Mutating a minibinder against bacterial 8-oxo-dGTP diphosphatase

The target is a bacterial 8-oxo-dGTP diphosphatase.

Target sequence: MILYSLMKEVAAAIILDDEKRILLARRKTGEVLAGYWEFPGGKIEDGETPQQCIERELFEELNVKSVGKKILGEIIYHYNRNKIKLIGVLTDLIDKNFLLTVHDKILWVSSTKVLNYNLAPADVVLFQKIRRYIKNV

Starting binder: QEPELSEEDQERLAALARAEDAVYPLQERVAQRIREAFADPEVPMSEIFRLQARLLALNERLFELDEAKPR

Predicted starting complex, target first:
């Protein structure tokens, strides 16, 4: 096993509406990280770009078509002797025909209020690193 | 193939691992305190923001320790 090459890469969708509000989704009871809010997304599969991952994950999890755009930034979150790379991808929705599967709620929030929600720990760190770039989009 | 480590590098790696082991429980506790604080109406948002800033700092400390490891 190549321990240092097994770091998971995860893409997180930073989705803005016309008012520059950001979409947050709360994970439902019975799921890993139940009750946390998050930027929707998931693990990047072999051969995928972060943008392709976001487009696939948003369709699977929220039933929406989307376009992954530029990468706003990335962080490495260290926990319990593991680590993940979390990549924030600016994302436009093509439609808003939401059908939730692993989430029980979605919310559009202003960028200044995102940290007022109980985000998953890695998402807290990601947003703190990329928030100024969201201001400039 | 991992490179062969000198005795000094082995000692440094062990020291870094001990430092990481001291930080992981703090990071986990701070993440839990944030979750508890959101559930407690008596906790002001300013305290939650302070805890979130601490979570960032602890994660950056772990990143620095990992970056310092011999390769």
């Amino acid at each position: 096993m190549i321990l240092y090459s097994l770091m998971k890469e995860v893409a997180a969708a930073i989705i803005l509406d016309d008012e520059k509000r950001i979409l947050l989704a709360r994970r439902k009871t019975g799921e890993v990280l139940a009750g946390y809010w998050e930027f929707p997304g998931g693990k990047i599969e072999d051969g995928e770009t972060p943008q392709q991952c976001i487009e696939r994950e948003l369709f699977e999890e929220l039933n929406v078509k989307s376009v992954g755009k530029k990468i706003l930034g990335e962080i490495i979150y260290h926990y319990n002797r593991n680590k993940i790379k979390l990549i924030g991808v600016l994302t436009d929705l093509i439609d808003k025909n939401f059908l939730l599967t692993v989430h029980d709620k979605i919310l559009w929030v202003s960028s200044t209020k995102v940290l007022n929600y109980n985000l998953a720990p890695a998402d807290v760190v990601l947003f703190q690193k990329i928030r100024r770039y969201i201001k400039n989009v | 193939q991992e490179p062969e480590l000198s005795e000094e590098d082995q000692e440094r790696l062990a020291a870094l691992a001990r430092a990481e082991d001291a930080v992981y429980p703090l990071q986990e506790r701070v993440a839990q305190r944030i979750r508890e604080a959101f559930a407690d109406p008596e906790v002001p948002m300013s305290e939650i923001f302070r805890l979130q800033a601490r979570l960032l700092a602890l994660n950056e400390r772990l990143f620095e320790l990992d970056e310092a490891k011999p390769r």

All structures and binding changes are computed rather than measured, reflecting how a model rates each mutant's predicted interface.

1. Modeling suggests that, upon mutating glutamine 27 to arginine, glutamate 28 to methionine, phenylalanine 38 to glutamine and glutamate 60 to aspartate, the binder loses much of its affinity. In the template (the best design so far, replaced only by a better one), Gln27 hydrogen-bonds to the backbone of target His78, and Phe38 rests against target Asn116, Tyr117 and Asn118. The mutant cannot be placed reliably, so no single mutation can be blamed.

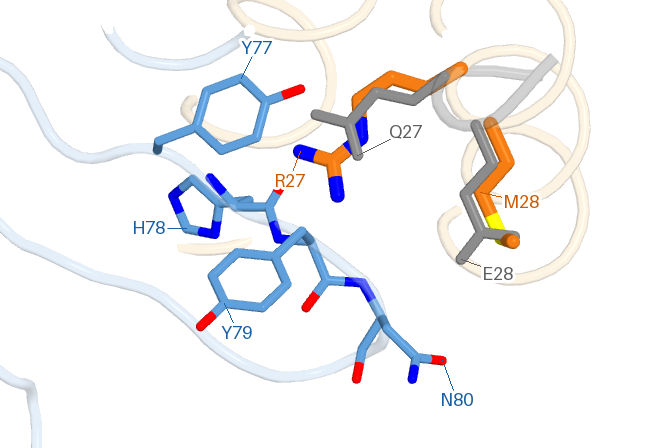
Glutamine 27 to arginine and glutamate 28 to methionine, overlaid on the template pose, with old side chains gray, new ones orange and target Tyr77 to Asn80 blue. Dashes in these pictures mark polar contacts in a single prediction; a bond that most other predictions lack is treated as absent in the text.

2. The mutant with alanine 31 to leucine, phenylalanine 38 to leucine, alanine 53 to glutamate and leucine 56 to histidine is compared with the template, and its predicted binding is judged far worse. The binder shifts, and none of the new side chains holds a steady contact. Packing by binder Phe38 and Leu56 disappears, as does the salt bridge from binder Glu60 to target Lys129.

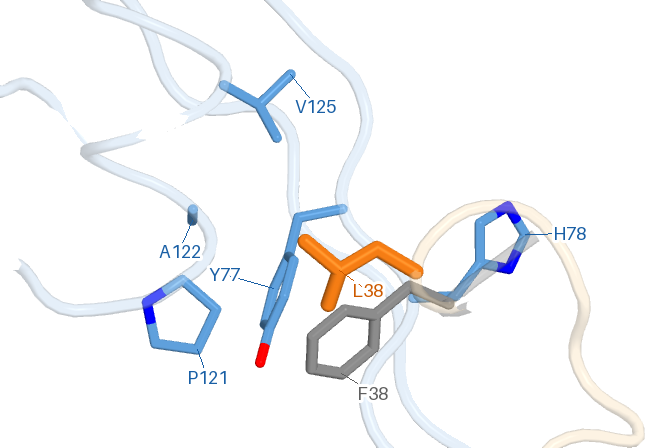
Phenylalanine 38 to leucine, with the template overlaid on the mutant pose and target Tyr77, His78 and Pro121 drawn.

3. The predicted outcome for glutamine 27 to tyrosine, glutamine 52 to isoleucine, asparagine 59 to glutamine and leucine 62 to valine is a large loss. Template Gln27, Gln52 and Asn59 all hydrogen-bond to the target backbone. Such bonds demand a polar group at a precise reach, which may explain the loss, although the mutant's placement is uncertain.

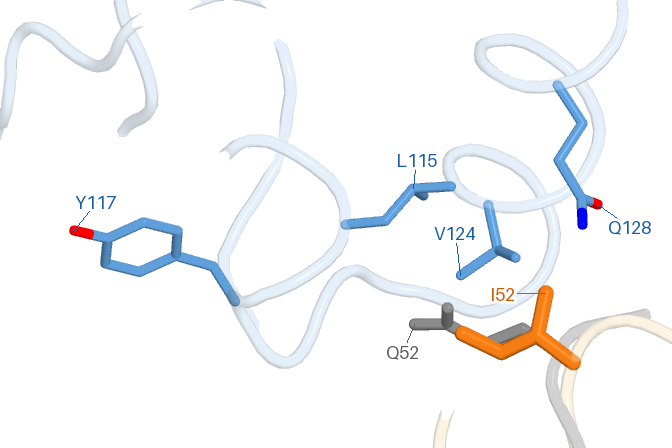
Glutamine 52 to isoleucine, overlaid on the template pose, with target Leu115, Val124 and Gln128.

4. With phenylalanine 49 to aspartate, glutamate 60 to glutamine, leucine 62 to phenylalanine and aspartate 66 to histidine, the modeled bond with the target is far weaker than in the template. No dependable arrangement emerges. The binder gives up the charges that pair with target Lys129 and Lys83, and carries a carboxylate where a ring met target Leu115. Any of these could be costly.

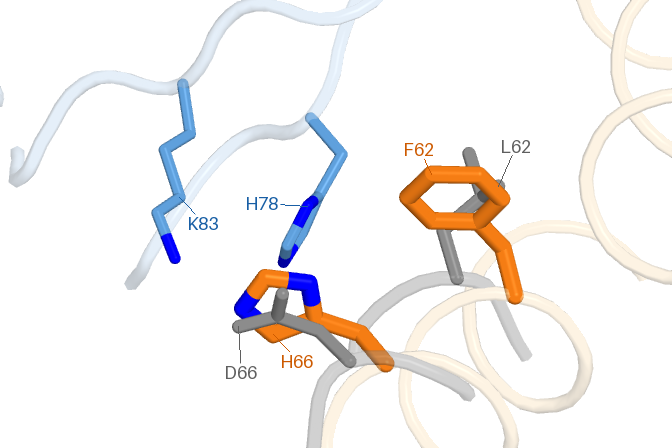
Aspartate 66 to histidine and leucine 62 to phenylalanine, overlaid on the template pose, with target His78 and Lys83.

5. After aspartate 21 to glutamate, arginine 35 to glutamine, phenylalanine 38 to tyrosine and leucine 62 to glutamine, the binder's predicted grip is far looser than before. All four original residues touch the target, with Asp21 pairing with target Arg81 and Leu62 lying against target His78. The new contacts are too uncertain to reveal a cause.

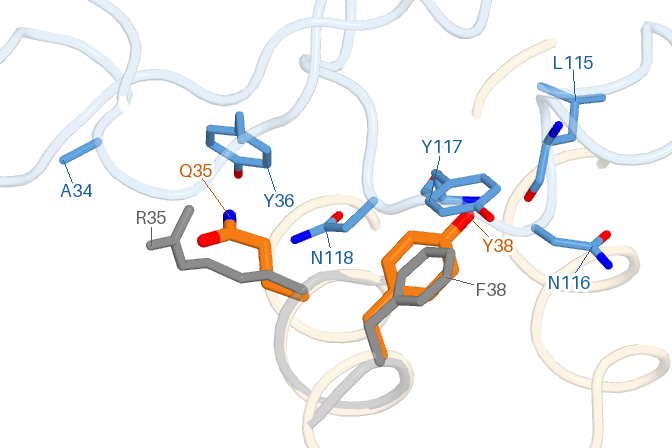
Phenylalanine 38 to tyrosine and arginine 35 to glutamine, overlaid on the template pose, with target Ala34, Tyr36 and Leu115 to Asn118.

6. The arginine 35 to proline mutant is expected to bind more avidly than the template. Binder Arg35 hydrogen-bonds to the backbone of target Ala34 and leans on target Tyr36, whereas proline only grazes target Tyr36 and Asn118. The contacts do not explain the gain, and proline usually strains a helix. This mutant becomes the template.

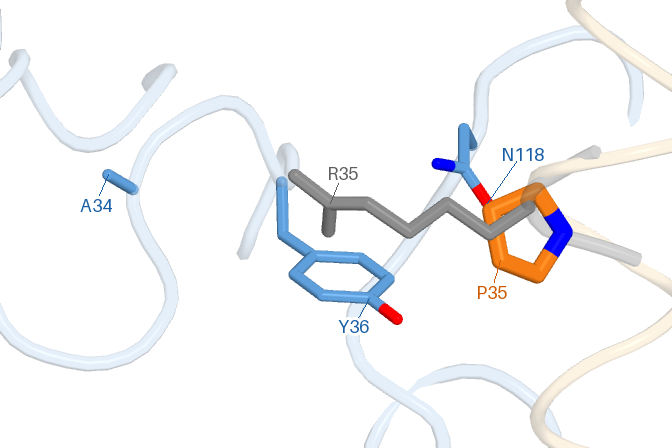
Arginine 35 to proline, with target Ala34, Tyr36 and Asn118.

7. Modeling suggests that, upon mutating aspartate 21 to glutamate, proline 35 to methionine, methionine 45 to histidine and phenylalanine 49 to tyrosine, the binder loses affinity. Binder Glu21 still pairs with target Arg81, and binder His45 and Tyr49 both meet target Asn116, the tyrosine through a new hydrogen bond. These largely preserved contacts leave the loss unexplained.

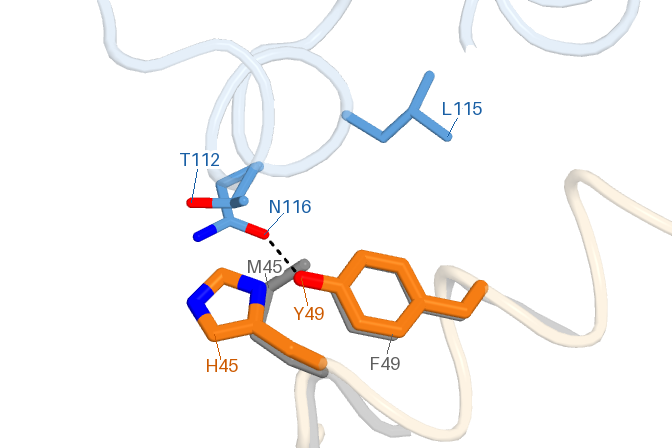
Phenylalanine 49 to tyrosine and methionine 45 to histidine, with target Thr112, Leu115 and Asn116.

8. The phenylalanine 38 to histidine mutant is compared with the template, and its predicted binding is judged about equivalent. The smaller ring loses touch with target Asn116 but still covers target Tyr117 and Asn118, which apparently suffices. The template keeps Phe38.

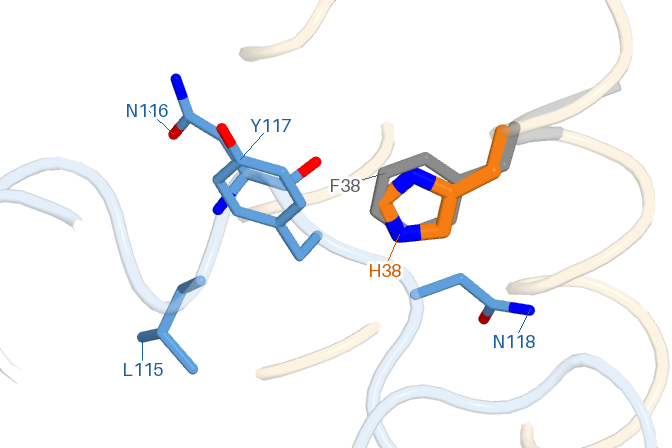
Phenylalanine 38 to histidine, with target Leu115 to Asn118.

9. The predicted outcome for leucine 55 to valine is a loss. From the binder's second helix, Leu55 fits against a hydrophobic patch formed by target Pro121, Val124 and Val125. Valine only brushes target Tyr77 and Val125, and the backbone hydrogen bond from binder Gln52 to target Gln128 disappears. The patch seems to need leucine's longer reach.

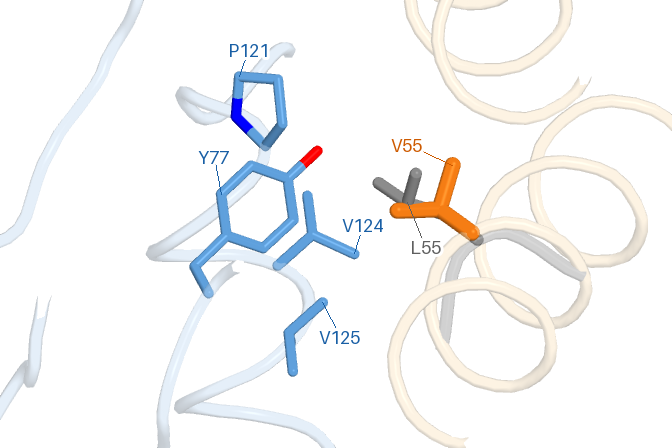
Leucine 55 to valine, with target Tyr77, Pro121, Val124 and Val125.

10. With tyrosine 24 to arginine, phenylalanine 49 to leucine, glutamate 60 to alanine and aspartate 66 to arginine, the modeled bond is far weaker than in the template. Template Tyr24 lies across target His78, Tyr79 and Arg81, while both acids pair with target lysines. The mutant has no trustworthy placement, but removing acids and adding arginines plausibly clashes with these positive charges.

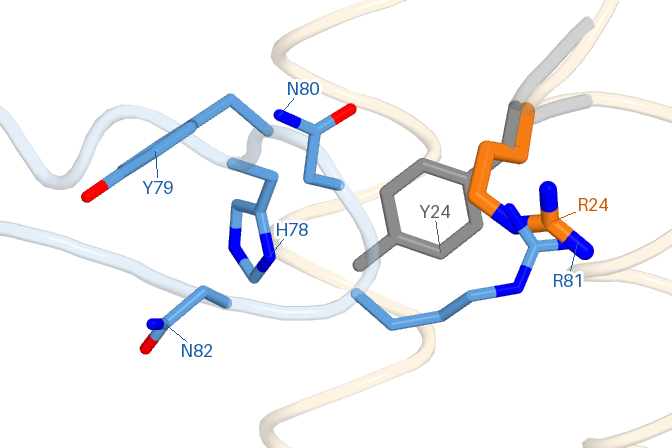
Tyrosine 24 to arginine, overlaid on the template pose, with target His78 to Asn82.

11. After proline 35 to valine, glutamine 52 to tyrosine, leucine 55 to valine and leucine 62 to serine, the predicted grip is far looser than before. Binder Tyr52 hydrogen-bonds to the target backbone at Tyr117 and Leu119 instead of Leu115. Elsewhere, binder Tyr24 leaves target His78, and binder Glu60 parts from target Lys129. The valine at binder position 55, unfavorable alone, probably contributes.

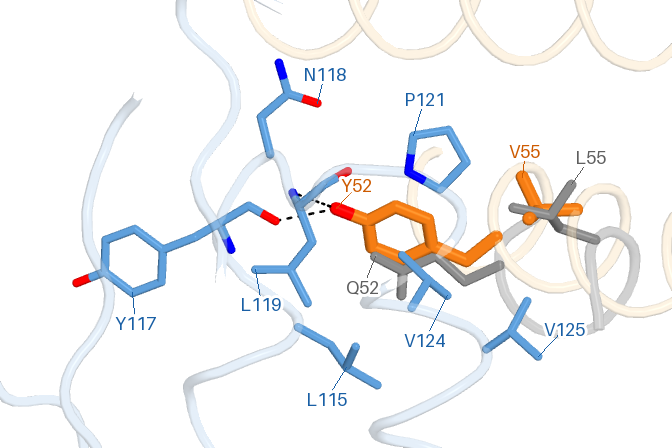
Glutamine 52 to tyrosine and leucine 55 to valine, with target Leu115, Tyr117, Leu119, Pro121 and Val124.

12. The aspartate 66 to histidine mutant is expected to bind far less avidly than the template. Binder Asp66 touches target His78 and forms a salt bridge with target Lys83, which a bulkier, mostly neutral histidine is unlikely to maintain. This mutation alone leaves the binding mode unresolved, so losing the aspartate may also have hurt mutants 4 and 10.

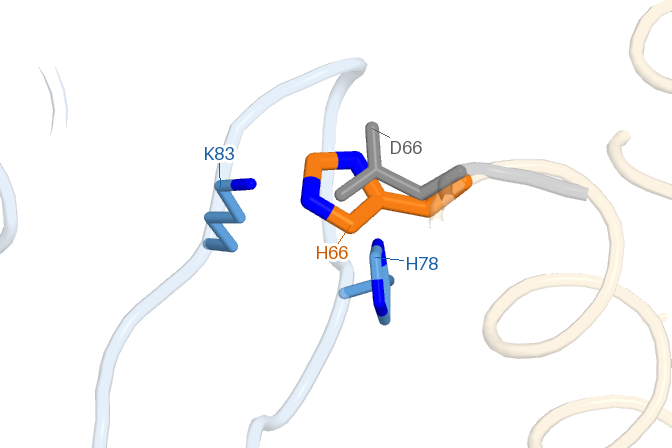
Aspartate 66 to histidine, overlaid on the template pose, with target His78 and Lys83.

13. Modeling suggests that, upon mutating alanine 22 to glutamate, alanine 31 to glutamate, phenylalanine 38 to histidine and phenylalanine 63 to histidine, the binder gains affinity. Where alanine scarcely reached, binder Glu31 hydrogen-bonds to target Tyr77 and rests on target Pro121. Binder His38 bonds to the backbone of target Asn116, and binder His63 stays against target Ile76 while adding a hydrogen bond to target His78. Binder Glu22 makes no lasting contact, and binder Leu56 slips off target Lys129. The added hydrogen bonds plausibly help, but no mutation can be credited alone. All four enter the template.

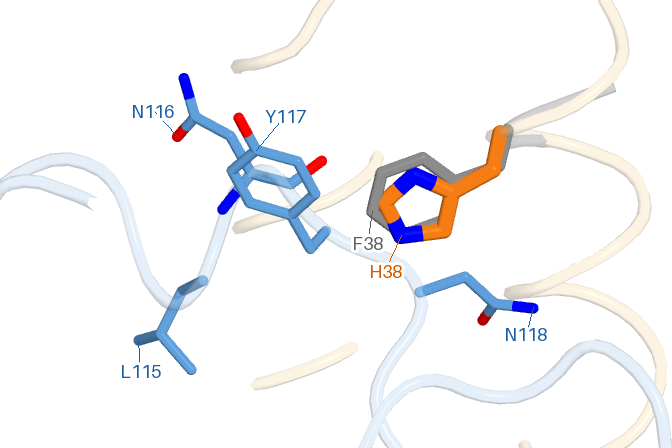
Phenylalanine 38 to histidine, with target Leu115, Asn116, Tyr117 and Asn118.

14. The mutant with glutamate 20 to valine, aspartate 21 to leucine, leucine 56 to phenylalanine and leucine 62 to alanine is compared with the template, and its predicted binding is judged far worse. Both acids pair with target Arg81, which hydrocarbon side chains cannot do, and the original leucines touch target Gln128 and His78. With the mutant's position in doubt, lost charge pairing is only one possible cause.

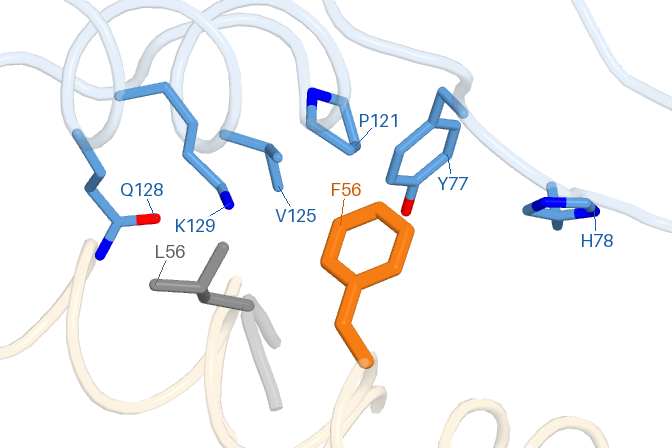
Leucine 56 to phenylalanine, overlaid on the template pose, with target Val125, Gln128 and Lys129.

15. The predicted outcome for glutamate 28 to arginine is a wash. Neither side chain steadily engages the target, which probably explains why reversing the charge is tolerated. Binder Leu56 regains contact with target Lys129, without evident benefit. The template keeps Glu28.

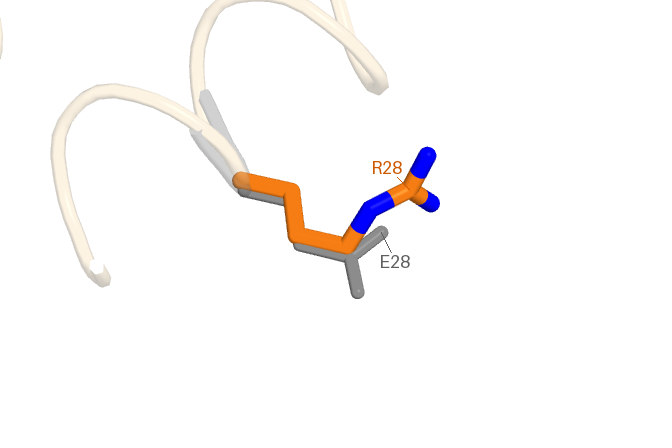
Glutamate 28 to arginine, with no target residue near enough to draw.

16. With alanine 53 to leucine, the modeled bond is about as strong as in the template. Both side chains merely skim target Gln128, so the extra bulk appears to add little packing. The template keeps Ala53.

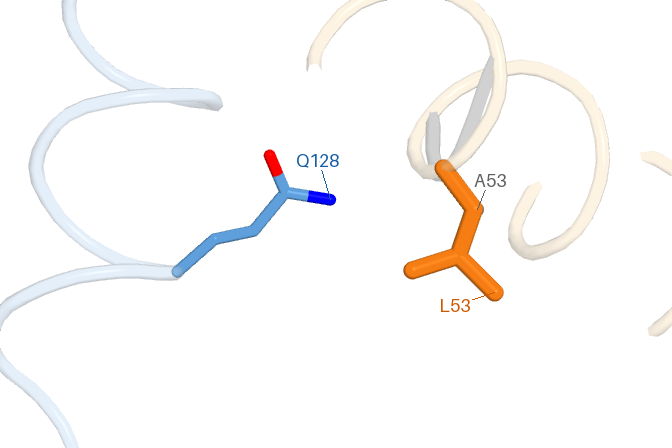
Alanine 53 to leucine, with target Gln128.

The best design overall is mutant 13, which carries Glu22, Glu31, Pro35, His38 and His63. Its interface is modeled with confidence, and it is predicted to bind better than the starting binder.

Final binder: QEPELSEEDQERLAALARAEDEVYPLQERVEQRIPEAHADPEVPMSEIFRLQARLLALNERLHELDEAKPR

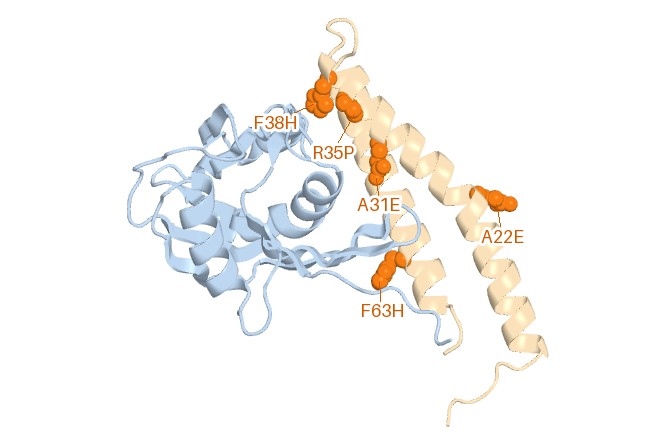
The final complex, with the target pale blue, the binder pale orange and side chains that differ from the start as orange spheres.

The predictions favor acidic binder residues facing the target's positive charges: Glu20 and Asp21 opposite target Arg81, Glu60 opposite target Lys129, and Asp66 opposite target Lys83. They also favor a leucine-sized hydrophobe at binder position 55, covering target Pro121, Val124 and Val125. Of these, binder Asp66 and Leu55 have the firmest support, from single mutations.

On the weaker evidence of combined mutations, the predictions favor keeping binder Gln27, Gln52 and Asn59 for backbone hydrogen bonds, and binder Tyr24, Phe49, Leu56 and Leu62 for packing. Binder Glu31, His38 and His63, which both pack and hydrogen-bond, are favored as a group, and binder Pro35 is favored for reasons the contacts do not show. Binder positions 28 and 53 appear tolerant. The changes to avoid are removing paired acids, shortening the side chain at binder position 55, and replacing several backbone-binding amides at once.